The binder covers a mostly helical surface on its target, a phage protein, where nonpolar side chains lie among polar and charged ones. It is a 70-residue minibinder that meets this surface with its second and third helices. All structures and binding effects here are model predictions, and experiments might show something different.

Target sequence: MEPKKPSPVDGVIMTSLDVLRKAKPEAQDEYALSMFATAIRQKLQRSRDKGRGGWIDCDENVLLDGFAEHALKGNENNLLDLATFLMFMWVRGIDDAKIPPALEKARQHKVTEAWDQINEGRTSYAGKAGGKRQFVEVPRRKGRPERLA

Starting binder: MSYEELVEYYKKQIEKFEKIVEKTGDEDLEFYLELLKNAFRALEELGEPDDRILAELQAAEYEFIKSALR

The two are predicted to dock like this:
Amino acid sequence: MEPKKPSPVDGVIMTSLDVLRKAKPEAQDEYALSMFATAIRQKLQRSRDKGRGGWIDCDENVLLDGFAEHALKGNENNLLDLATFLMFMWVRGIDDAKIPPALEKARQHKVTEAWDQINEGRTSYAGKAGGKRQFVEVPRRKGRPERLA
Amino acid sequence: MSYEELVEYYKKQIEKFEKIVEKTGDEDLEFYLELLKNAFRALEELGEPDDRILAELQAAEYEFIKSALR
């Protein structure tokens, strides 16, 4: 029960909201956009620094599945990652109608994963994979051009 | 940019922006300056760079300059 000590980061979030509540709606919108864009820019830079990339040429399902899996994780507050996936999907013109099937696929995967753990009693291997998100380009197999649908 | 360079940079920017607000009395500029000062205070309290605080600093500075040029 140690008292929660607010970090300076939590503090600026709170004080920025207090200031924004007094502003005109136009200023609220512009500041929110500028700050979110800056945060995404920083995230993209960190990803490039780690050698990650490939969203522009990867299979659509890499983006759709990544978004859907992130959206269903539960305990991770990963709004920036979700927004970044949506940005990539929007820029690539991915059909919105593909999102519900991707979410259902991700939901089924979680159910299957939970079933496997129950039946086998094993501790899941979640260490490094659970600690970061990567874009992975999946090589196309011969005869399956998926982008031209 | 190092932490010390960030602190010095934004301290100078805040001083410049305070003069502009004093001269113009512009309410939107006051708003952005207050956001900038809040983020700067958080930077000083933390003692090291932080991505969220940097986003606040950069956004507030950008919006101030954009608004002041109008």

Does E34F+D51Q+A59K make the starting design a weaker binder?

Result: Yes, it is predicted to be far weaker. Originally, binder Glu34 touches target Val19, binder Asp51 forms a salt bridge with target Arg46, and binder Ala59 nestles against target Tyr31, Ser34 and Met35. The variant cannot be placed reliably. Lysine may crowd the alanine's site, but any of the three replacements could contribute.

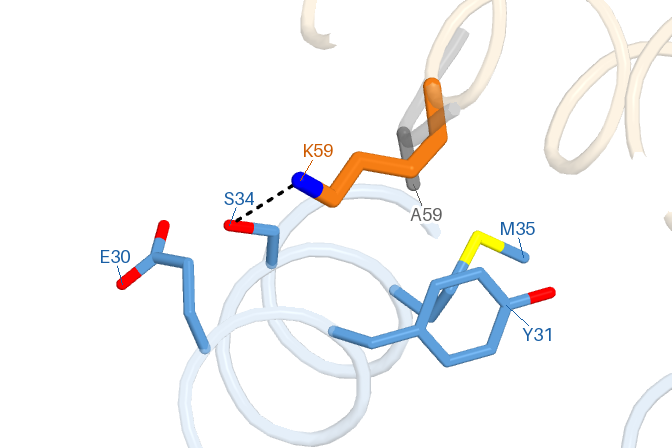
A59K beside target Glu30, Tyr31, Ser34 and Met35, with the old side chain gray, the new one orange and target residues blue. Dashes in these pictures mark polar contacts in a single prediction; the discussion ignores those that don't recur across predictions.

Suppose A55I is introduced. What happens to binding?

Result: Predicted binding stays about the same. On helix 3, binder Ala55 touches only target Thr38, while isoleucine also reaches Met35 and Ala39. Binder Gln58 gains a hydrogen bond to target Gln42, but binder Arg52 loses target Met35, perhaps offsetting the gains. The starting design remains the running best.

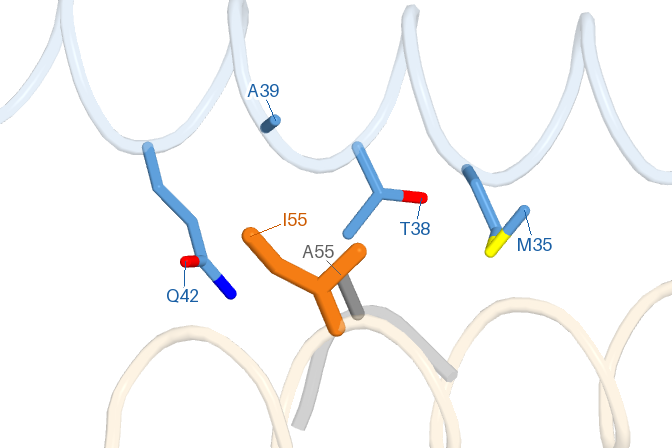
A55I with target Met35, Thr38, Ala39 and Gln42.

Would you expect R52K to loosen the binder's hold?

Result: Yes, the modelled hold loosens. Binder Arg52 lies against target Val9, Ile13 and Met35, whereas the lysine variant has no dependable placement. Both residues are positive, so arginine's size and shape probably matter more than its charge on this nonpolar patch.

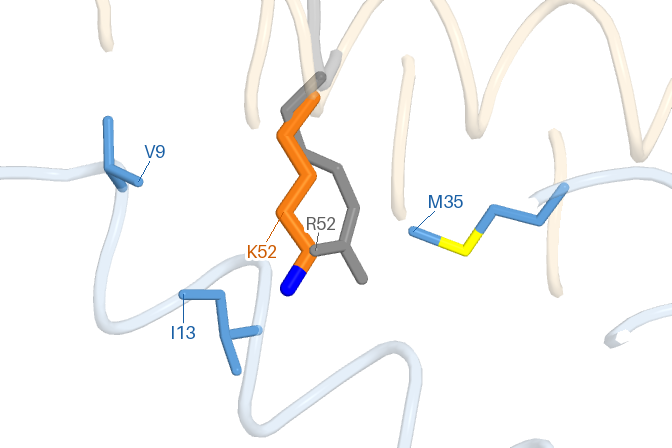
R52K with target Val9, Ile13 and Met35.

Does A59Y raise, lower or preserve binding?

Result: It lowers predicted binding. The model finds no convincing bound arrangement, which suggests that a ring cannot fit where the methyl group of binder Ala59 meets target Tyr31, Ser34 and Met35.

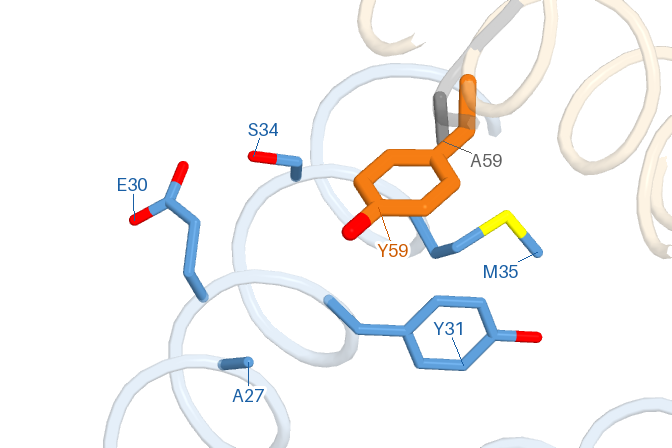
A59Y with target Ala27, Glu30, Tyr31, Ser34 and Met35.

Which binds more strongly, Y32F+D50N+A55I or the running best?

Result: The variant is predicted to be stronger and becomes the running best. On helix 2, binder Phe32 settles against target Ala27, which tyrosine only grazed. In the binder's loop, Asn50 largely gives up aspartate's contact with target Val9, while binder Ile55 spans target Met35, Thr38, Ala39 and Gln42. Since A55I alone made little difference, the gain seems to need at least one of the other replacements.

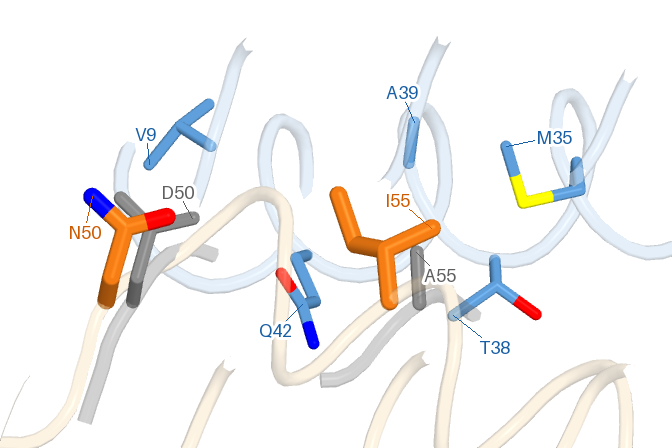
A55I and D50N with target Val9, Met35, Thr38, Ala39 and Gln42.

Does F31V make this a weaker binder?

Result: Not weaker; the prediction is stronger, in fact, and F31V is carried forward. Binder Phe31 touches target Lys22 and Ala23, and valine keeps only Ala23. Nearby on helix 2, binder Glu27 gains a salt bridge with target Lys24. The smaller side chain may let the helix sit more comfortably beside this target loop.

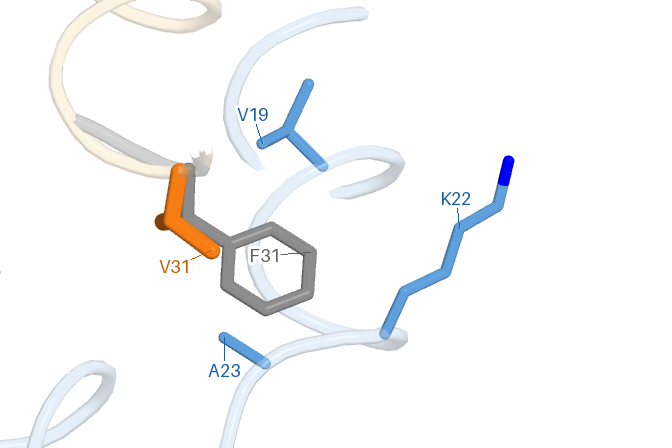
F31V with target Val19, Lys22 and Ala23.

What happens to binding if Y62F is introduced?

Result: Computed binding stays roughly level, and the replacement is not kept. Either ring at binder position 62 merely brushes target Ser34, so the hydroxyl appears to matter little.

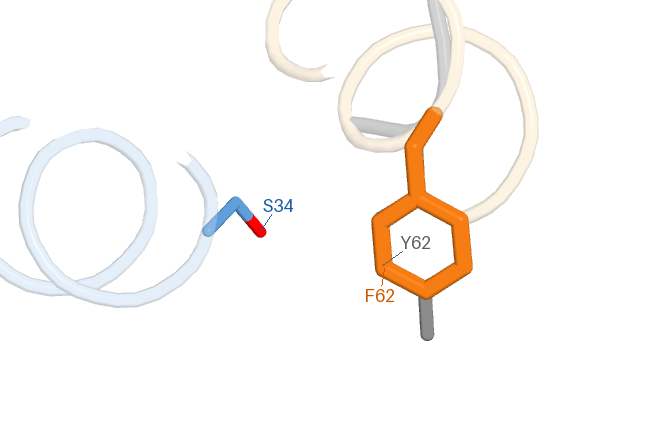
Y62F with target Ser34.

Would V31I+L35F+E56G loosen the hold on the target?

Result: Yes, the predicted hold loosens greatly. In the running best, binder Val31 touches target Ala23, and binder Leu35 fits among target Ser16, Val19, Leu20 and Tyr31. Binder Glu56 rests on target Val12 and Met35 and hydrogen-bonds to Ser16 and Tyr31. The variant yields no trustworthy complex. Phenylalanine could crowd the interface, and glycine could leave a cavity or destabilize helix 3, but the effects cannot be separated.

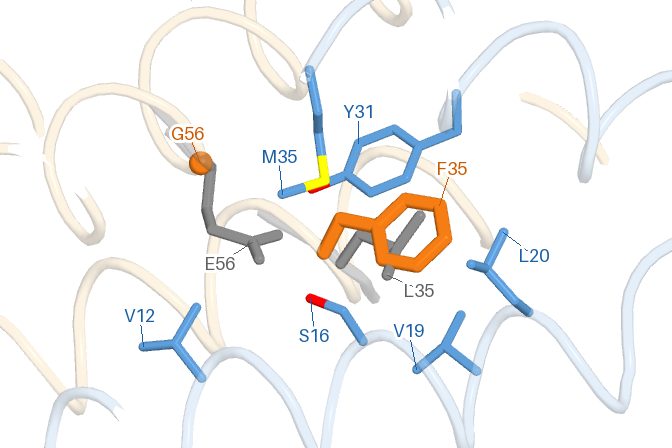
L35F and E56G with target Val12, Ser16, Val19, Leu20, Tyr31 and Met35.

Is binding raised, lowered or preserved by A60L?

Result: It is lowered in the model. Binder Ala60 scarcely reaches target Tyr31, while leucine presses against it. Binder Asn38 gains hydrogen bonds to the target, but binder Phe32 loses target Ala27 and Tyr31, and binder Ala42 loses target Pro8. Added bulk on helix 3 may be shifting helix 2.

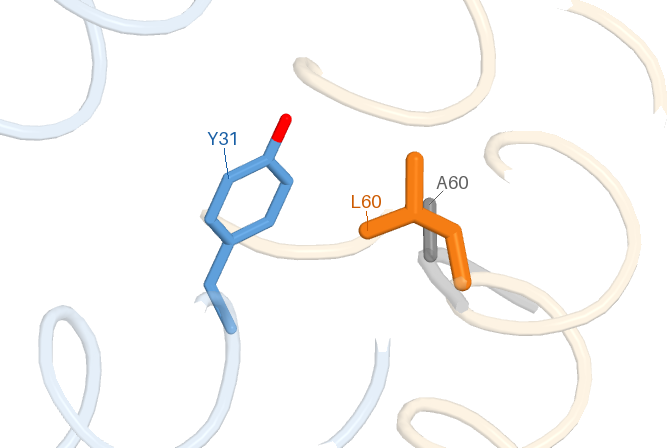
A60L with target Tyr31.

How does A59H rank against the running best?

Result: The running best is predicted to bind far more strongly. With histidine replacing binder Ala59 against target Tyr31, Ser34 and Met35, no reliable placement emerges. As with tyrosine, the ring is probably too large.

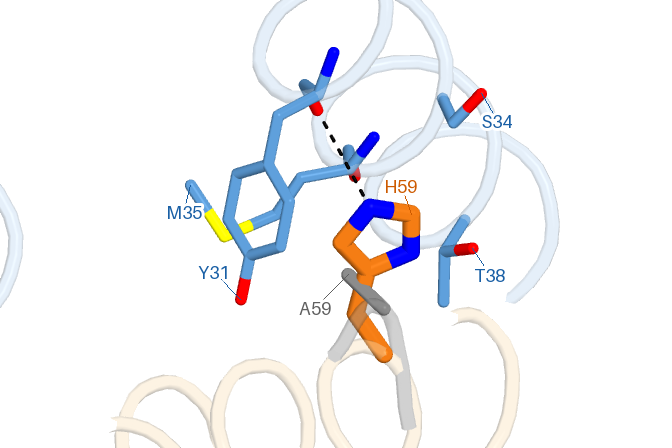
A59H with target Tyr31, Ser34, Met35 and Thr38.

Might A59D make the binder weaker?

Result: Yes, far weaker by prediction. Binder Asp59 keeps alanine's neighbors and adds hydrogen bonds to target Ser34 and the backbone of target Met35. However, binder Glu27, Phe32 and Gln58 lose their respective contacts with target Lys24, Ala27 and Thr38. Burying a larger, charged group likely costs more than the new bonds repay.

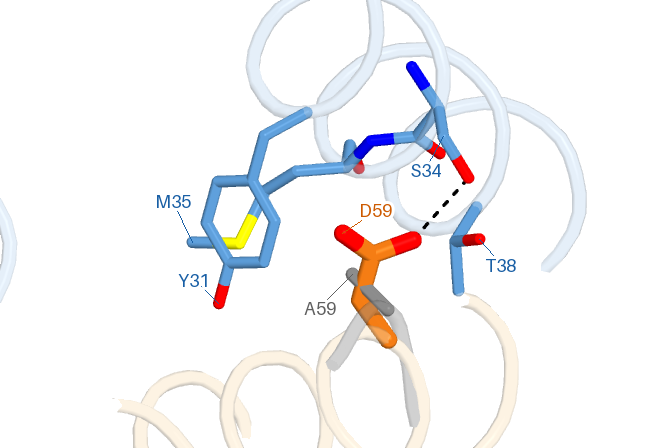
A59D with target Tyr31, Ser34, Met35 and Thr38.

Suppose E56M goes in. What happens to binding?

Result: Predicted binding increases, and this variant becomes the running best. Binder Met56 keeps glutamate's contacts with target Val12 and Met35 but gives up its hydrogen bonds to target Ser16 and Tyr31. A flexible nonpolar chain plausibly suits these neighbors better, since it avoids the cost of stripping water from a charge.

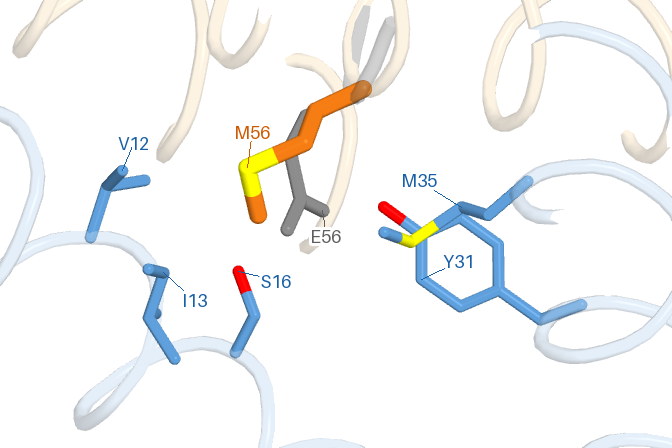
E56M with target Val12, Ile13, Ser16, Tyr31 and Met35.

Would you expect E34Y+M56Y to loosen the hold?

Result: Yes, the computed hold loosens sharply. Binder Tyr34 touches target Val19 as glutamate did. Binder Tyr56 keeps target Val12 and Met35, adding Ile13, Ser16 and a backbone hydrogen bond with target Tyr31. These contacts do not explain the loss. The rigid ring at 56 may fit poorly, though E34Y could also be responsible.

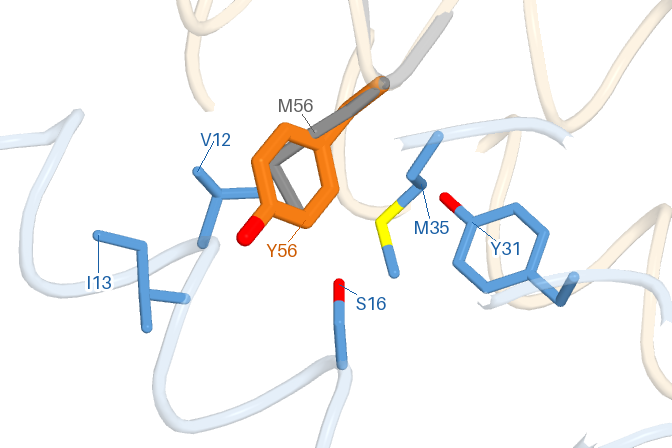
M56Y with target Val12, Ile13, Ser16, Tyr31 and Met35.

Does D28K+E45K+I55A raise, lower or preserve binding?

Result: It lowers modelled binding. Binder Asp28 hardly meets the target, whereas lysine forms salt bridges with target Glu26 and Glu30; binder Lys66 meanwhile loses its own bridge to that Glu30. Binder position 45 touches target Pro8 either way, and shrinking binder Ile55 gives up target Met35 and Gln42. Lost packing and competing lysines are both possible causes.

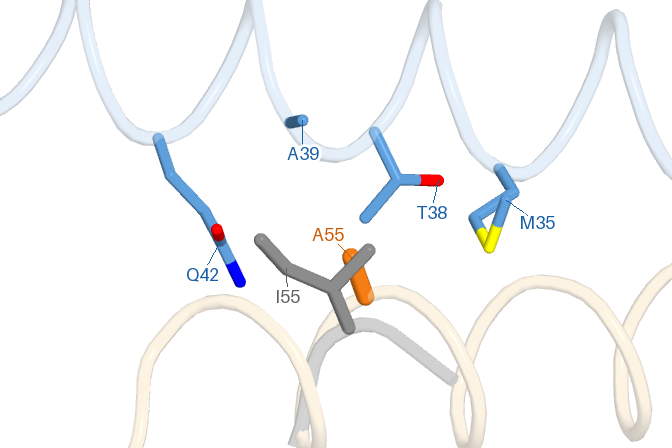
I55A with target Met35, Thr38, Ala39 and Gln42.

If A59Y is made in the present running best, which of the two binds more strongly?

Result: The running best does, by a wide predicted margin. Tyrosine again leaves the binder without a credible placement. The intervening replacements apparently open no room where binder Ala59 faces target Tyr31, Ser34 and Met35.

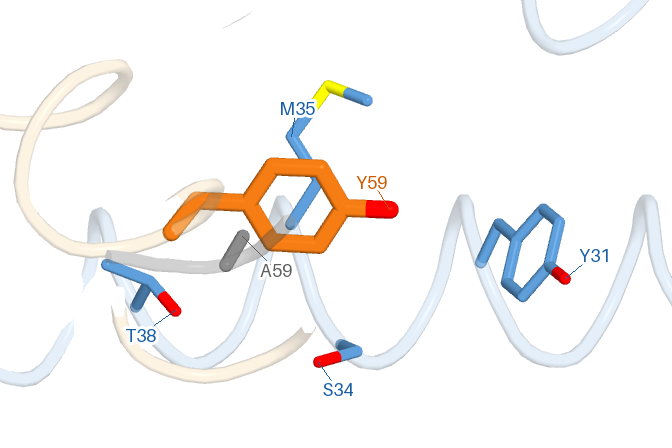
A59Y with target Tyr31, Ser34, Met35 and Thr38.

Does D28M+S67Y make the binder weaker?

Result: No, it is predicted to be stronger, and both replacements are kept. Binder Met28 lies against target Glu26 and Ala27, where aspartate made only glancing contact with the target. Binder Ser67 had no steady partner, but tyrosine reaches target Glu26 and Glu30 and hydrogen-bonds to the former. The longer side chains seem to extend the interface, though neither can be credited alone.

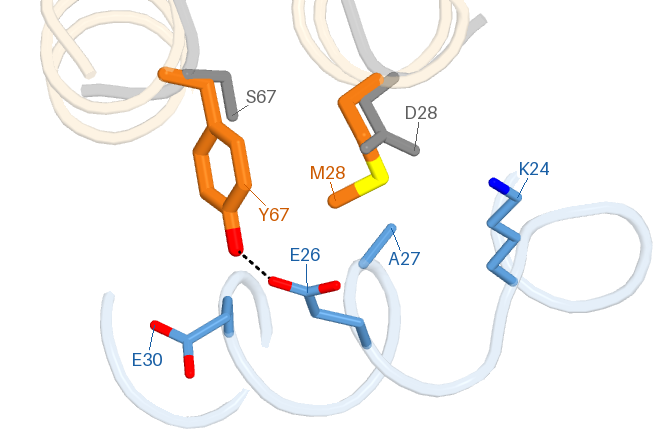
D28M and S67Y with target Lys24, Glu26, Ala27 and Glu30.

What happens to binding with R52F?

Result: Expected binding stays about the same, so arginine remains. Binder Phe52 keeps target Val9 and Ile13 and adds Met35. Binder Met56 also picks up target Met35, while binder Ala59 loses target Tyr31. Set beside R52K, this suggests that a large side chain with a flat end serves here, charged or not.

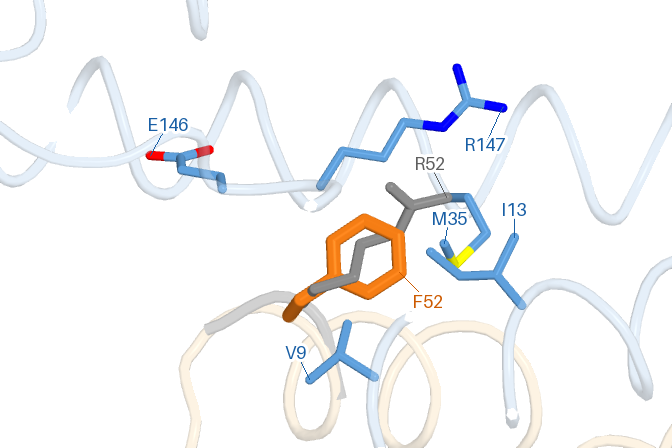
R52F with target Val9, Ile13, Met35, Glu146 and Arg147.

The best design overall carries D28M+F31V+Y32F+D50N+A55I+E56M+S67Y and is predicted to bind far more strongly than the start.

Final binder: MSYEELVEYYKKQIEKFEKIVEKTGDEMLEVFLELLKNAFRALEELGEPNDRILIMLQAAEYEFIKYALR

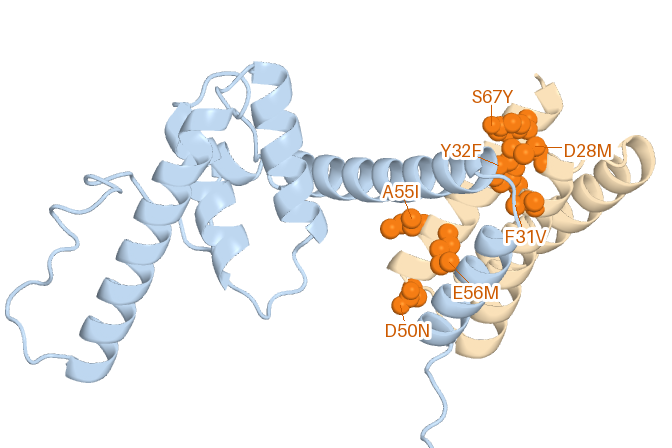
The whole final complex, with the target pale blue, the binder pale orange and the side chains that differ from the start as orange spheres.

What does this target want from a binder?

The predictions favor a closely fitted, largely nonpolar core. On binder helix 3, that means tiny Ala59 against target Tyr31, Ser34 and Met35, a small neighbor at 60, flexible Met56 by target Val12, and arginine or phenylalanine at 52 over target Val9 and Ile13. On binder helix 2, valine is preferred to phenylalanine at 31. Binder Phe32, Leu35 and Ile55 supply further nonpolar packing, although none is shown to help on its own.

At the rim, the favored design pairs binder Glu27 with target Lys24 and binder Lys66 with target Glu30, and lays binder Met28 and Tyr67 around target Glu26.

The predictions argue against rings or charges at binder position 59, leucine at 60 and lysine at 52. Glycine and tyrosine at 56 are suspect too, though they appear only alongside other replacements. Extra hydrogen bonds and contacts are a poor guide when they come with crowding or a buried charge.